# Fitting a minibinder to a DUF2442 domain-containing protein

How does a small protein settle onto a surface that mixes charged side chains with aromatic and aliphatic ones? Covering nonpolar groups usually helps, but a charge taken out of water needs a well-placed partner in return. That is the problem at this site on our target, a DUF2442 domain-containing protein from a Deltaproteobacteria bacterium.

Target sequence: MISIKTAKHLGDYRIRLKFSNNLVGVADLEDTITNDRRSVFRELSDSVKFRDFRTDGYTICWGNGLDLAPEYLFFLAFRNDPTWQHQFFDWGYLKLEATEAAA

Starting minibinder, 82 residues: MEEERRELEFLLERFVIAVENDDEEAVKEAARRINELLDRGEVDSEDLAEVVREFLKEIEDEELRRRVYRRLKMFFPVLPLQ

Predicted complex (target, then binder):
Amino acid sequence: MISIKTAKHLGDYRIRLKFSNNLVGVADLEDTITNDRRSVFRELSDSVKFRDFRTDGYTICWGNGLDLAPEYLFFLAFRNDPTWQHQFFDWGYLKLEATEAAA
Amino acid sequence: MEEERRELEFLLERFVIAVENDDEEAVKEAARRINELLDRGEVDSEDLAEVVREFLKEIEDEELRRRVYRRLKMFFPVLPLQ
């Protein structure tokens, strides 16, 4: 199981993350935060609230109660890395892209 | 609607049992079937979140509840479960 060791806000919706496997990457959460109409995501469009996150020893959490799976954050940080594409497929994060590629 | 919700509850019950038994293939299969319900629009993410919160409340063992929570967030990463 993967987890988050450290997290640092880089501005906008970008967070630099160090994962339990010691890889470091930048997750861009713009689409995640701005494309979801539910209040827990909409509240985080405010940059003051977005930057006010912490780690609970497993993942990152915001003050309004939202958390995101470390595997999802890893996917966002490494989505274009060919080494990890089969893992993202197994996690189910590539279903729509695989369908489009096959068509 | 009531039929689709009952199917979701059935699949979540199987998901929890599979997590408790460390049955990885059963966990994946239950998650896949739940995703099919979401993809077809038979349930929405708000319905899923509501049912999941109720299931998590009923798990008395805190370690099992944490394991189920983490596996649900892995397969449904933007699901607001707070």

All structures and outcomes here are computed predictions, not laboratory measurements. Each trial mutates the binder and compares it with the baseline, the best design up to that point.

## 1. E46D

Q: What happens when E46D shortens an acidic side chain in helix 3?

A: Predicted affinity is much higher. E46 merely rests against target R38, whereas D46 forms a salt bridge with it. The shorter side chain probably places its carboxylate better, outweighing a lost contact between binder P80 and target V40. E46D enters the baseline.

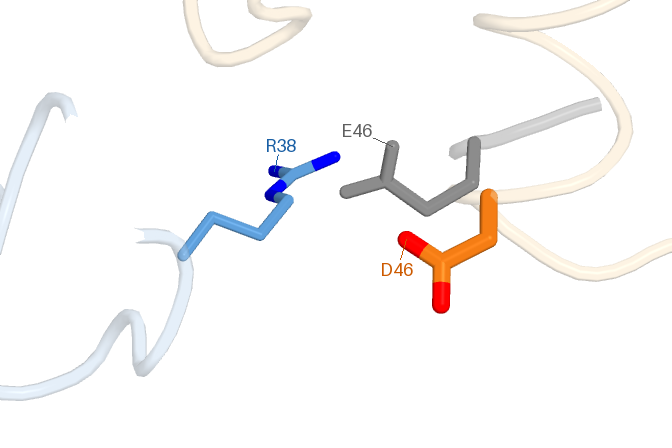
E46D beside target R38, with the old side chain in gray, the new one in orange and the target in blue. Only one of the repeated predictions is pictured each time, with dashes for its possible hydrogen bonds; some don't hold up in repeat predictions, and the text doesn't count them.

## 2. D39E and K73I

Q: How does the binder fare with D39E in helix 2 and K73I in helix 4?

A: The pair is computed to be strongly unfavorable, and the binder can no longer be placed reliably. In the baseline, D39 forms a salt bridge with target K95, while K73 forms one with target D67 and hydrogen-bonds to its backbone. Isoleucine can make neither bond, so K73I is suspect, though this trial cannot separate the mutations.

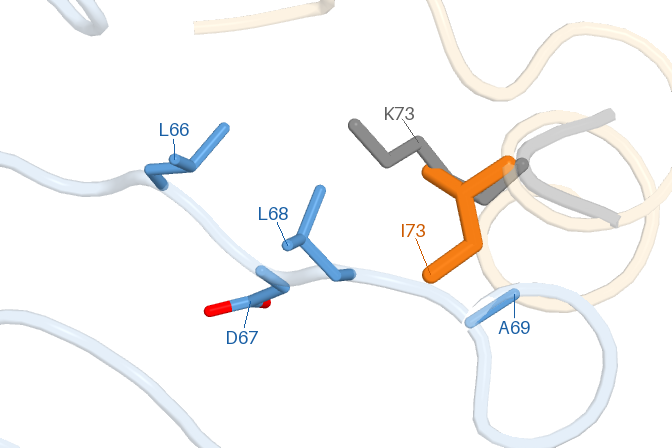
K73I with target L66, D67, L68 and A69.

## 3. R70H

Q: R70H puts an imidazole ring on helix 4. What follows?

A: The modelled interface deteriorates sharply. H70 keeps the arginine's contact with target Y58 and adds target M1, but binder D46 loses its salt bridge to target R38, and binder Q82 leaves target G65. A local gain can come with losses elsewhere.

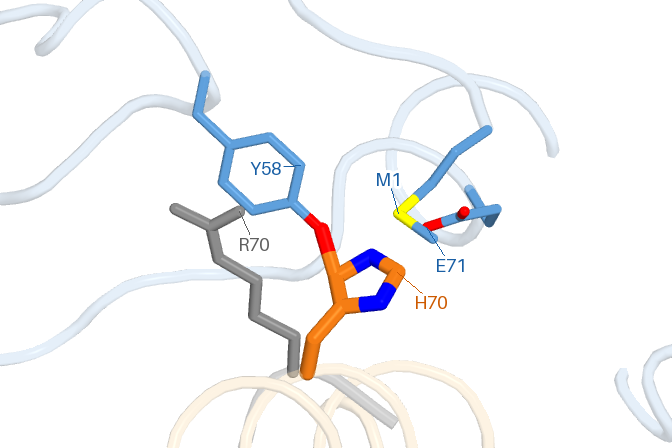
R70H among target M1, Y58 and E71.

## 4. P80V

Q: What does P80V do in the binder's C-terminal loop?

A: The modelled interface improves. The baseline proline touches only target R38, while valine lies against R38, V40 and F41, and binder V78 also gains contact with target F41. Fuller nonpolar coverage seems to outweigh the loss of the bonds from binder S45 and D46 to target R38. P80V is carried forward.

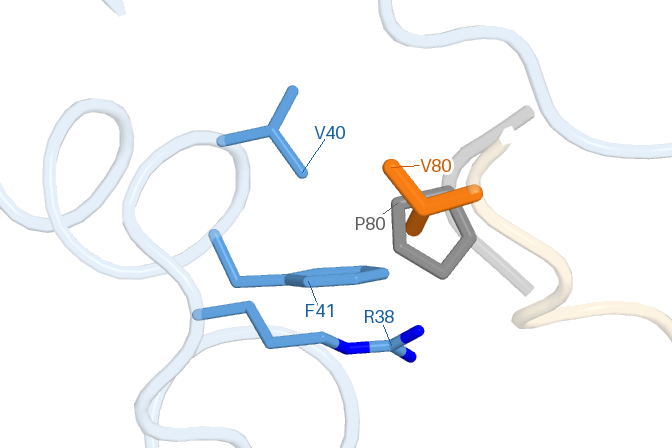
P80V with target R38, V40 and F41.

## 5. M74R

Q: Suppose M74R adds a positive charge to helix 4. Which way does the prediction move?

A: Predicted affinity is lower. Like methionine, arginine contacts target E71 and W91 and keeps a backbone hydrogen bond to target Y93. It even adds a salt bridge with E71, but perhaps that does not repay the cost of partly burying a charge.

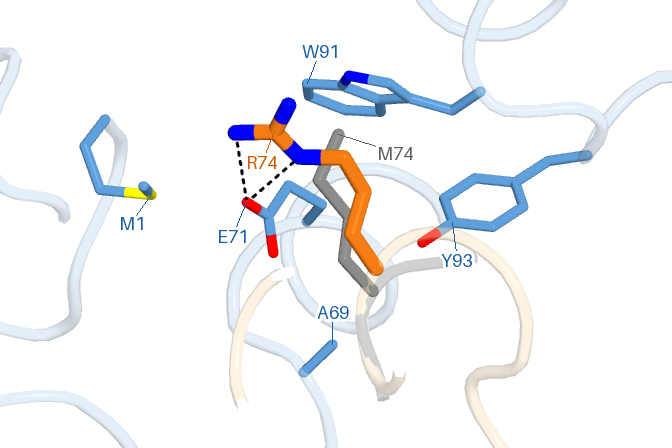
M74R near target E71, W91 and Y93.

## 6. P77G

Q: What comes of P77G, which removes a ring from the C-terminal loop?

A: The predicted effect is strongly negative. Proline nestles against target Y72 and Y93, and glycine trades that for backbone hydrogen bonds to target A69 and Y93. New contacts appear elsewhere, but binder Y69 and K73 both lose contacts with target D67. The ring probably supplies both shape and stiffness.

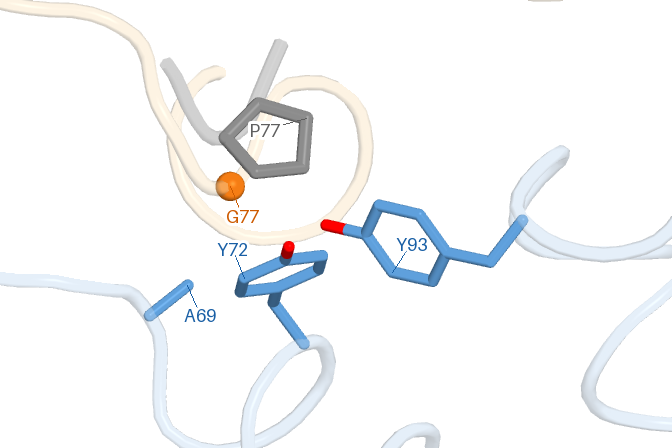
P77G with target A69, Y72 and Y93.

## 7. E36Q and D39I

Q: E36Q and D39I neutralize two acids in helix 2. What would you expect?

A: Together they are computed to be unfavorable. Neither position holds a lasting contact with the target, before or after, so the contacts do not explain this result.

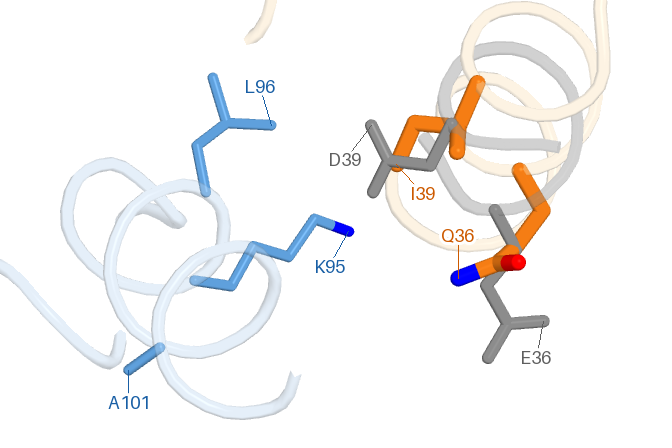
D39I and E36Q with target K95, L96 and A101.

## 8. R40E and P77N

Q: And if R40E in helix 2 is combined with P77N in the terminal loop?

A: Predicted affinity is far lower. Position 40 has no stable target partner in either form. N77 still touches target Y72 but gives up proline's contact with target Y93. A polar amide may suit these aromatic rings poorly, although the charge reversal could also contribute.

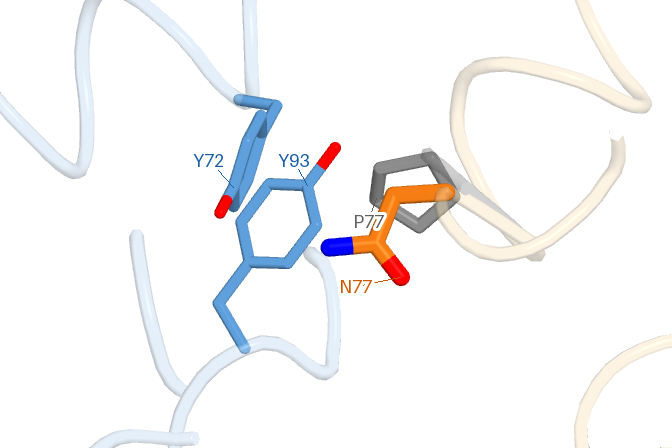
P77N beside target Y72 and Y93.

## 9. R32N and K73E

Q: What results from R32N in helix 2 together with K73E in helix 4?

A: The predicted effect is negative and large, with no dependable binding arrangement. R32 has no regular target contact to lose. K73E, however, would put a negative charge beside target D67, making repulsion a plausible cause that this pair alone cannot establish.

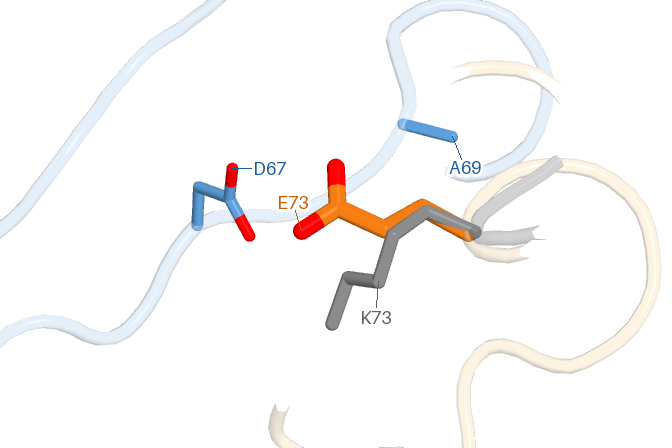
K73E laid onto the earlier design's pose, with target D67 and A69.

## 10. R71K

Q: R71K exchanges one basic residue for another in helix 4. How does it compare?

A: Predicted affinity is essentially unchanged. Arginine leans on target M1 and lysine does not, which suggests that this contact is worth little. The baseline keeps R71.

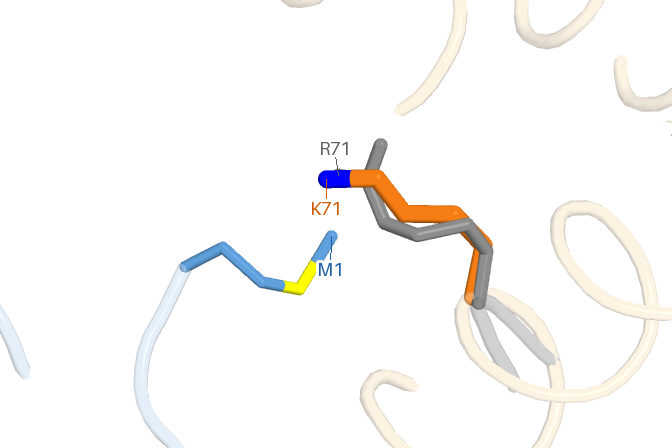
R71K near target M1.

## 11. R71F

Q: What about an aromatic ring at the same position, R71F?

A: The mutation is computed to be neutral and is not kept. Phenylalanine touches target M1 as arginine does, so the positive charge here appears dispensable.

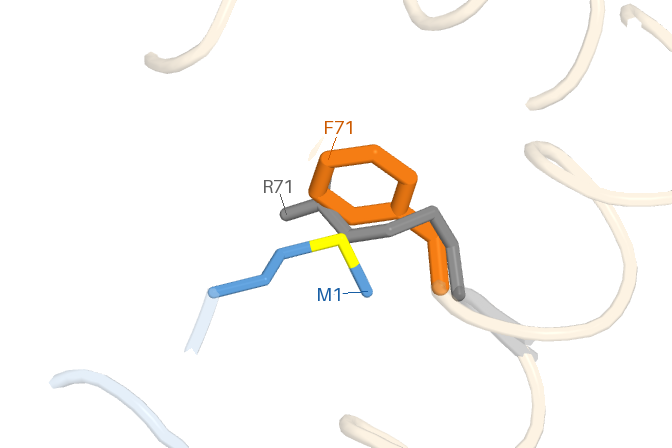
R71F alongside target M1.

## 12. E36K and R70E

Q: E36K in helix 2 and R70E in helix 4 reverse opposite charges. Where does that leave the design?

A: The modelled interface deteriorates greatly. Position 36 still has no consistent target partner, and E70 touches target Y58 as R70 does, so the contacts offer no explanation. Taken with R70H, the result suggests that arginine matters at position 70, but E36K may share the responsibility.

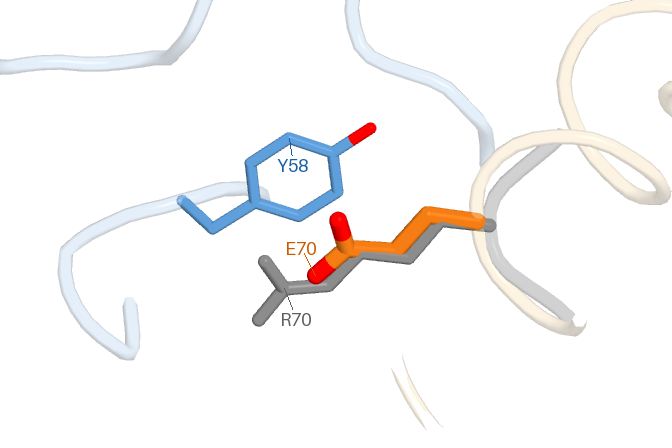
R70E beside target Y58.

## 13. E36D

Q: How does shortening a helix 2 acid with E36D play out?

A: The predicted effect is negligible, and the baseline stands. The charge is preserved, and neither side chain engages the target persistently.

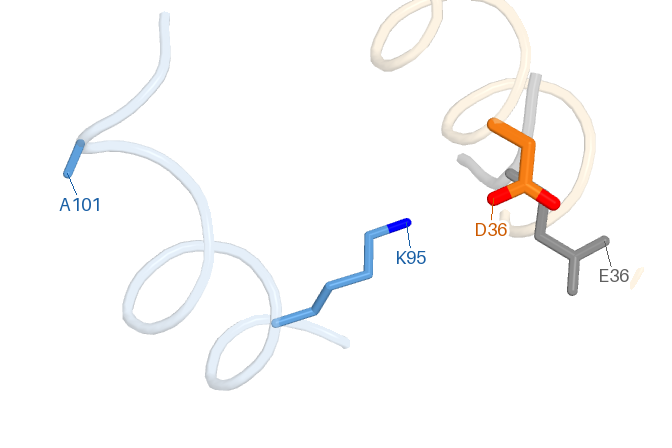
E36D with target K95 and A101.

## 14. K73E

Q: What does K73E in helix 4 do by itself?

A: It is computed to be highly unfavorable, leaving the binder's placement uncertain. This mutation is thus enough for a large loss without R32N. Glutamate cannot replace lysine's salt bridge or its hydrogen bond to the backbone of target D67, and it probably repels that residue.

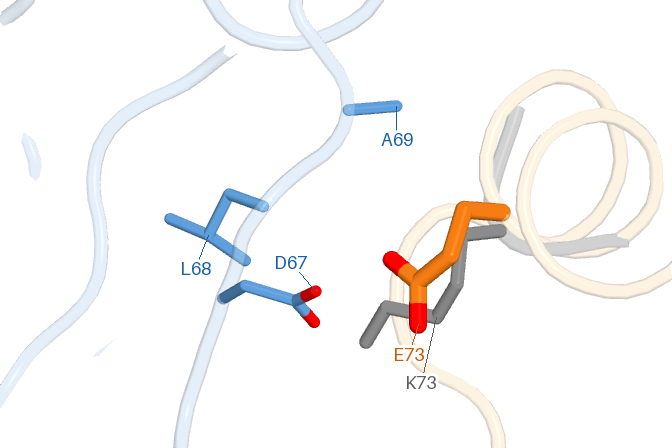
K73E superimposed on the earlier design's pose, with target D67, L68 and A69.

## 15. R32I

Q: R32I makes a helix 2 position nonpolar. What is your guess?

A: Predicted affinity stays about level, and R32 remains. Neither arginine nor isoleucine keeps a contact with the target, as befits a position outside the interface.

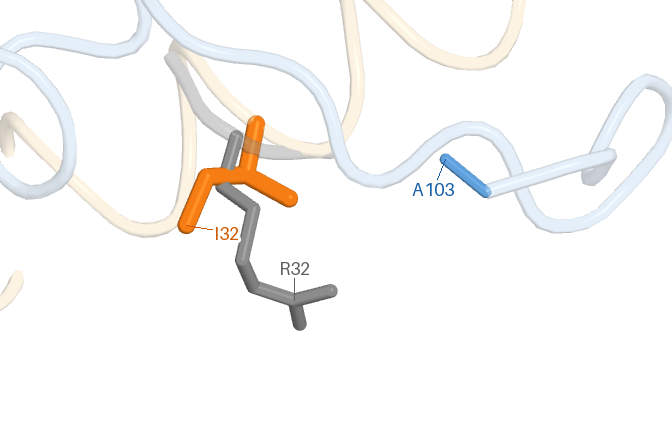
R32I with target A103.

## 16. K73N

Q: How does a neutral, polar side chain serve in helix 4 with K73N?

A: Predicted affinity is much lower, and no trustworthy pose emerges. Asparagine can donate hydrogen bonds, but it is short and uncharged. Target D67 appears to call for lysine's positive charge, its reach, or both.

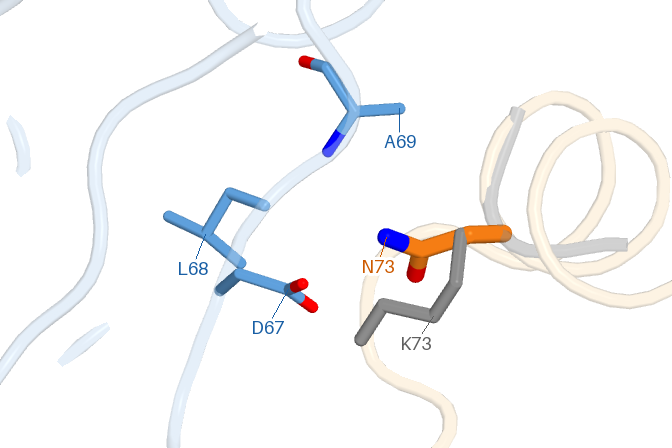
K73N near target D67, L68 and A69.

## 17. N35R and V78L

Q: N35R in helix 2 and V78L in the terminal loop both add bulk. What is the outcome?

A: The predicted effect is positive. L78 keeps valine's backbone hydrogen bond to target R38 and its contact with target F41, and it also reaches target Y72. R35 grazes target W91 and G92, where N35 has no lasting contact. The leucine's fuller fit is the likelier cause, but neither mutation is tested alone. Both join the baseline.

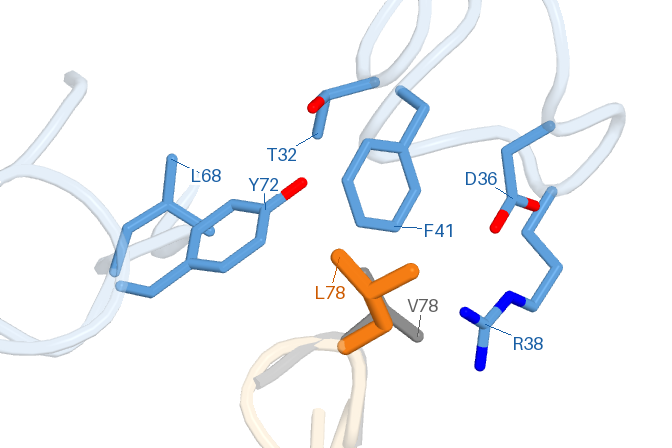
V78L among target residues including R38, F41, L68 and Y72.

## 18. D39E

Q: What happens when D39E lengthens a helix 2 acid on its own?

A: The modelled interface is about as good as before, and D39 stays. A glancing contact with target K95 gives way to a hydrogen bond with target T99. Although the baseline has changed since trial 2, this supports K73I as the main cause of that loss.

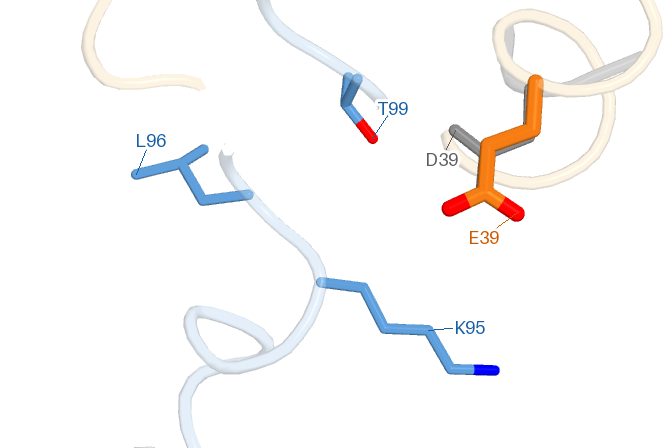
D39E with target K95, L96 and T99.

## 19. M1P

Q: What does M1P do at the binder's own N-terminus?

A: Predicted affinity hardly moves, and the mutation is not adopted. This loop position lies away from the target with either side chain.

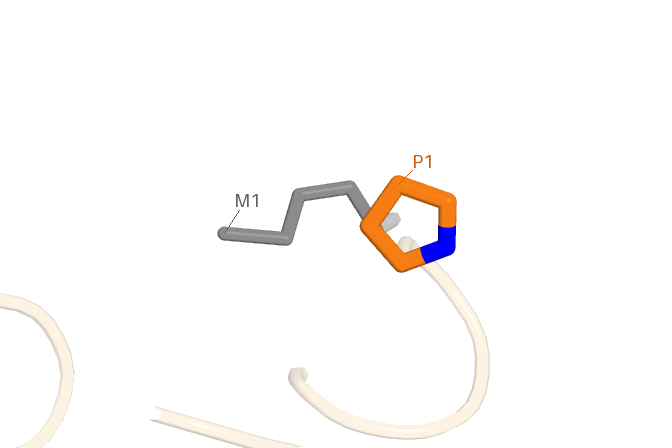
M1P in the binder, with no target residue close enough to draw.

## The resulting design

The best design is that of trial 17, which carries N35R, E46D, V78L and P80V. Its predicted affinity is far higher than that of the starting design, and its interface is modelled with confidence.

Final sequence: MEEERRELEFLLERFVIAVENDDEEAVKEAARRIRELLDRGEVDSDDLAEVVREFLKEIEDEELRRRVYRRLKMFFPLLVLQ

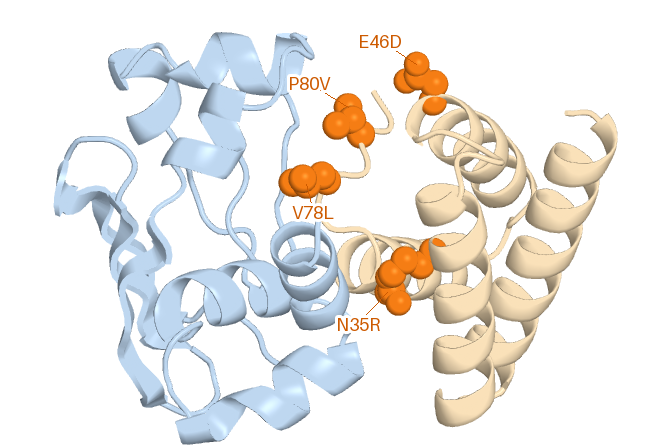
The whole final complex, with the target in pale blue, the binder in pale orange and the side chains that differ from the start as orange spheres.

## What this target wants from a binder

The predictions favor an interface carried by binder helix 4 and the loop after it. Its polar anchor is target D67, held by a lysine at binder position 73 and a hydrogen bond from binder Y69. Nearby, they favor arginine at position 70 against target Y58, and methionine over arginine at position 74 against target E71 and W91.

In the binder's loop, they favor nonpolar side chains: proline at 77 against target Y72 and Y93, valine at 80 over target R38, V40 and F41, and probably leucine at 78 against target F41 and Y72, though that arrives together with N35R. Aspartate is strongly preferred to glutamate at binder position 46 when introduced, even though its salt bridge does not persist in the final model.

Binder positions 1, 32 and 71 tolerate the single mutations tried, and 36 and 39 accept either acid, although E36Q with D39I is computed to be unfavorable. Above all, the predictions argue against replacing binder K73, R70 or P77, and against assuming that an added salt bridge or hydrogen bond makes a better interface.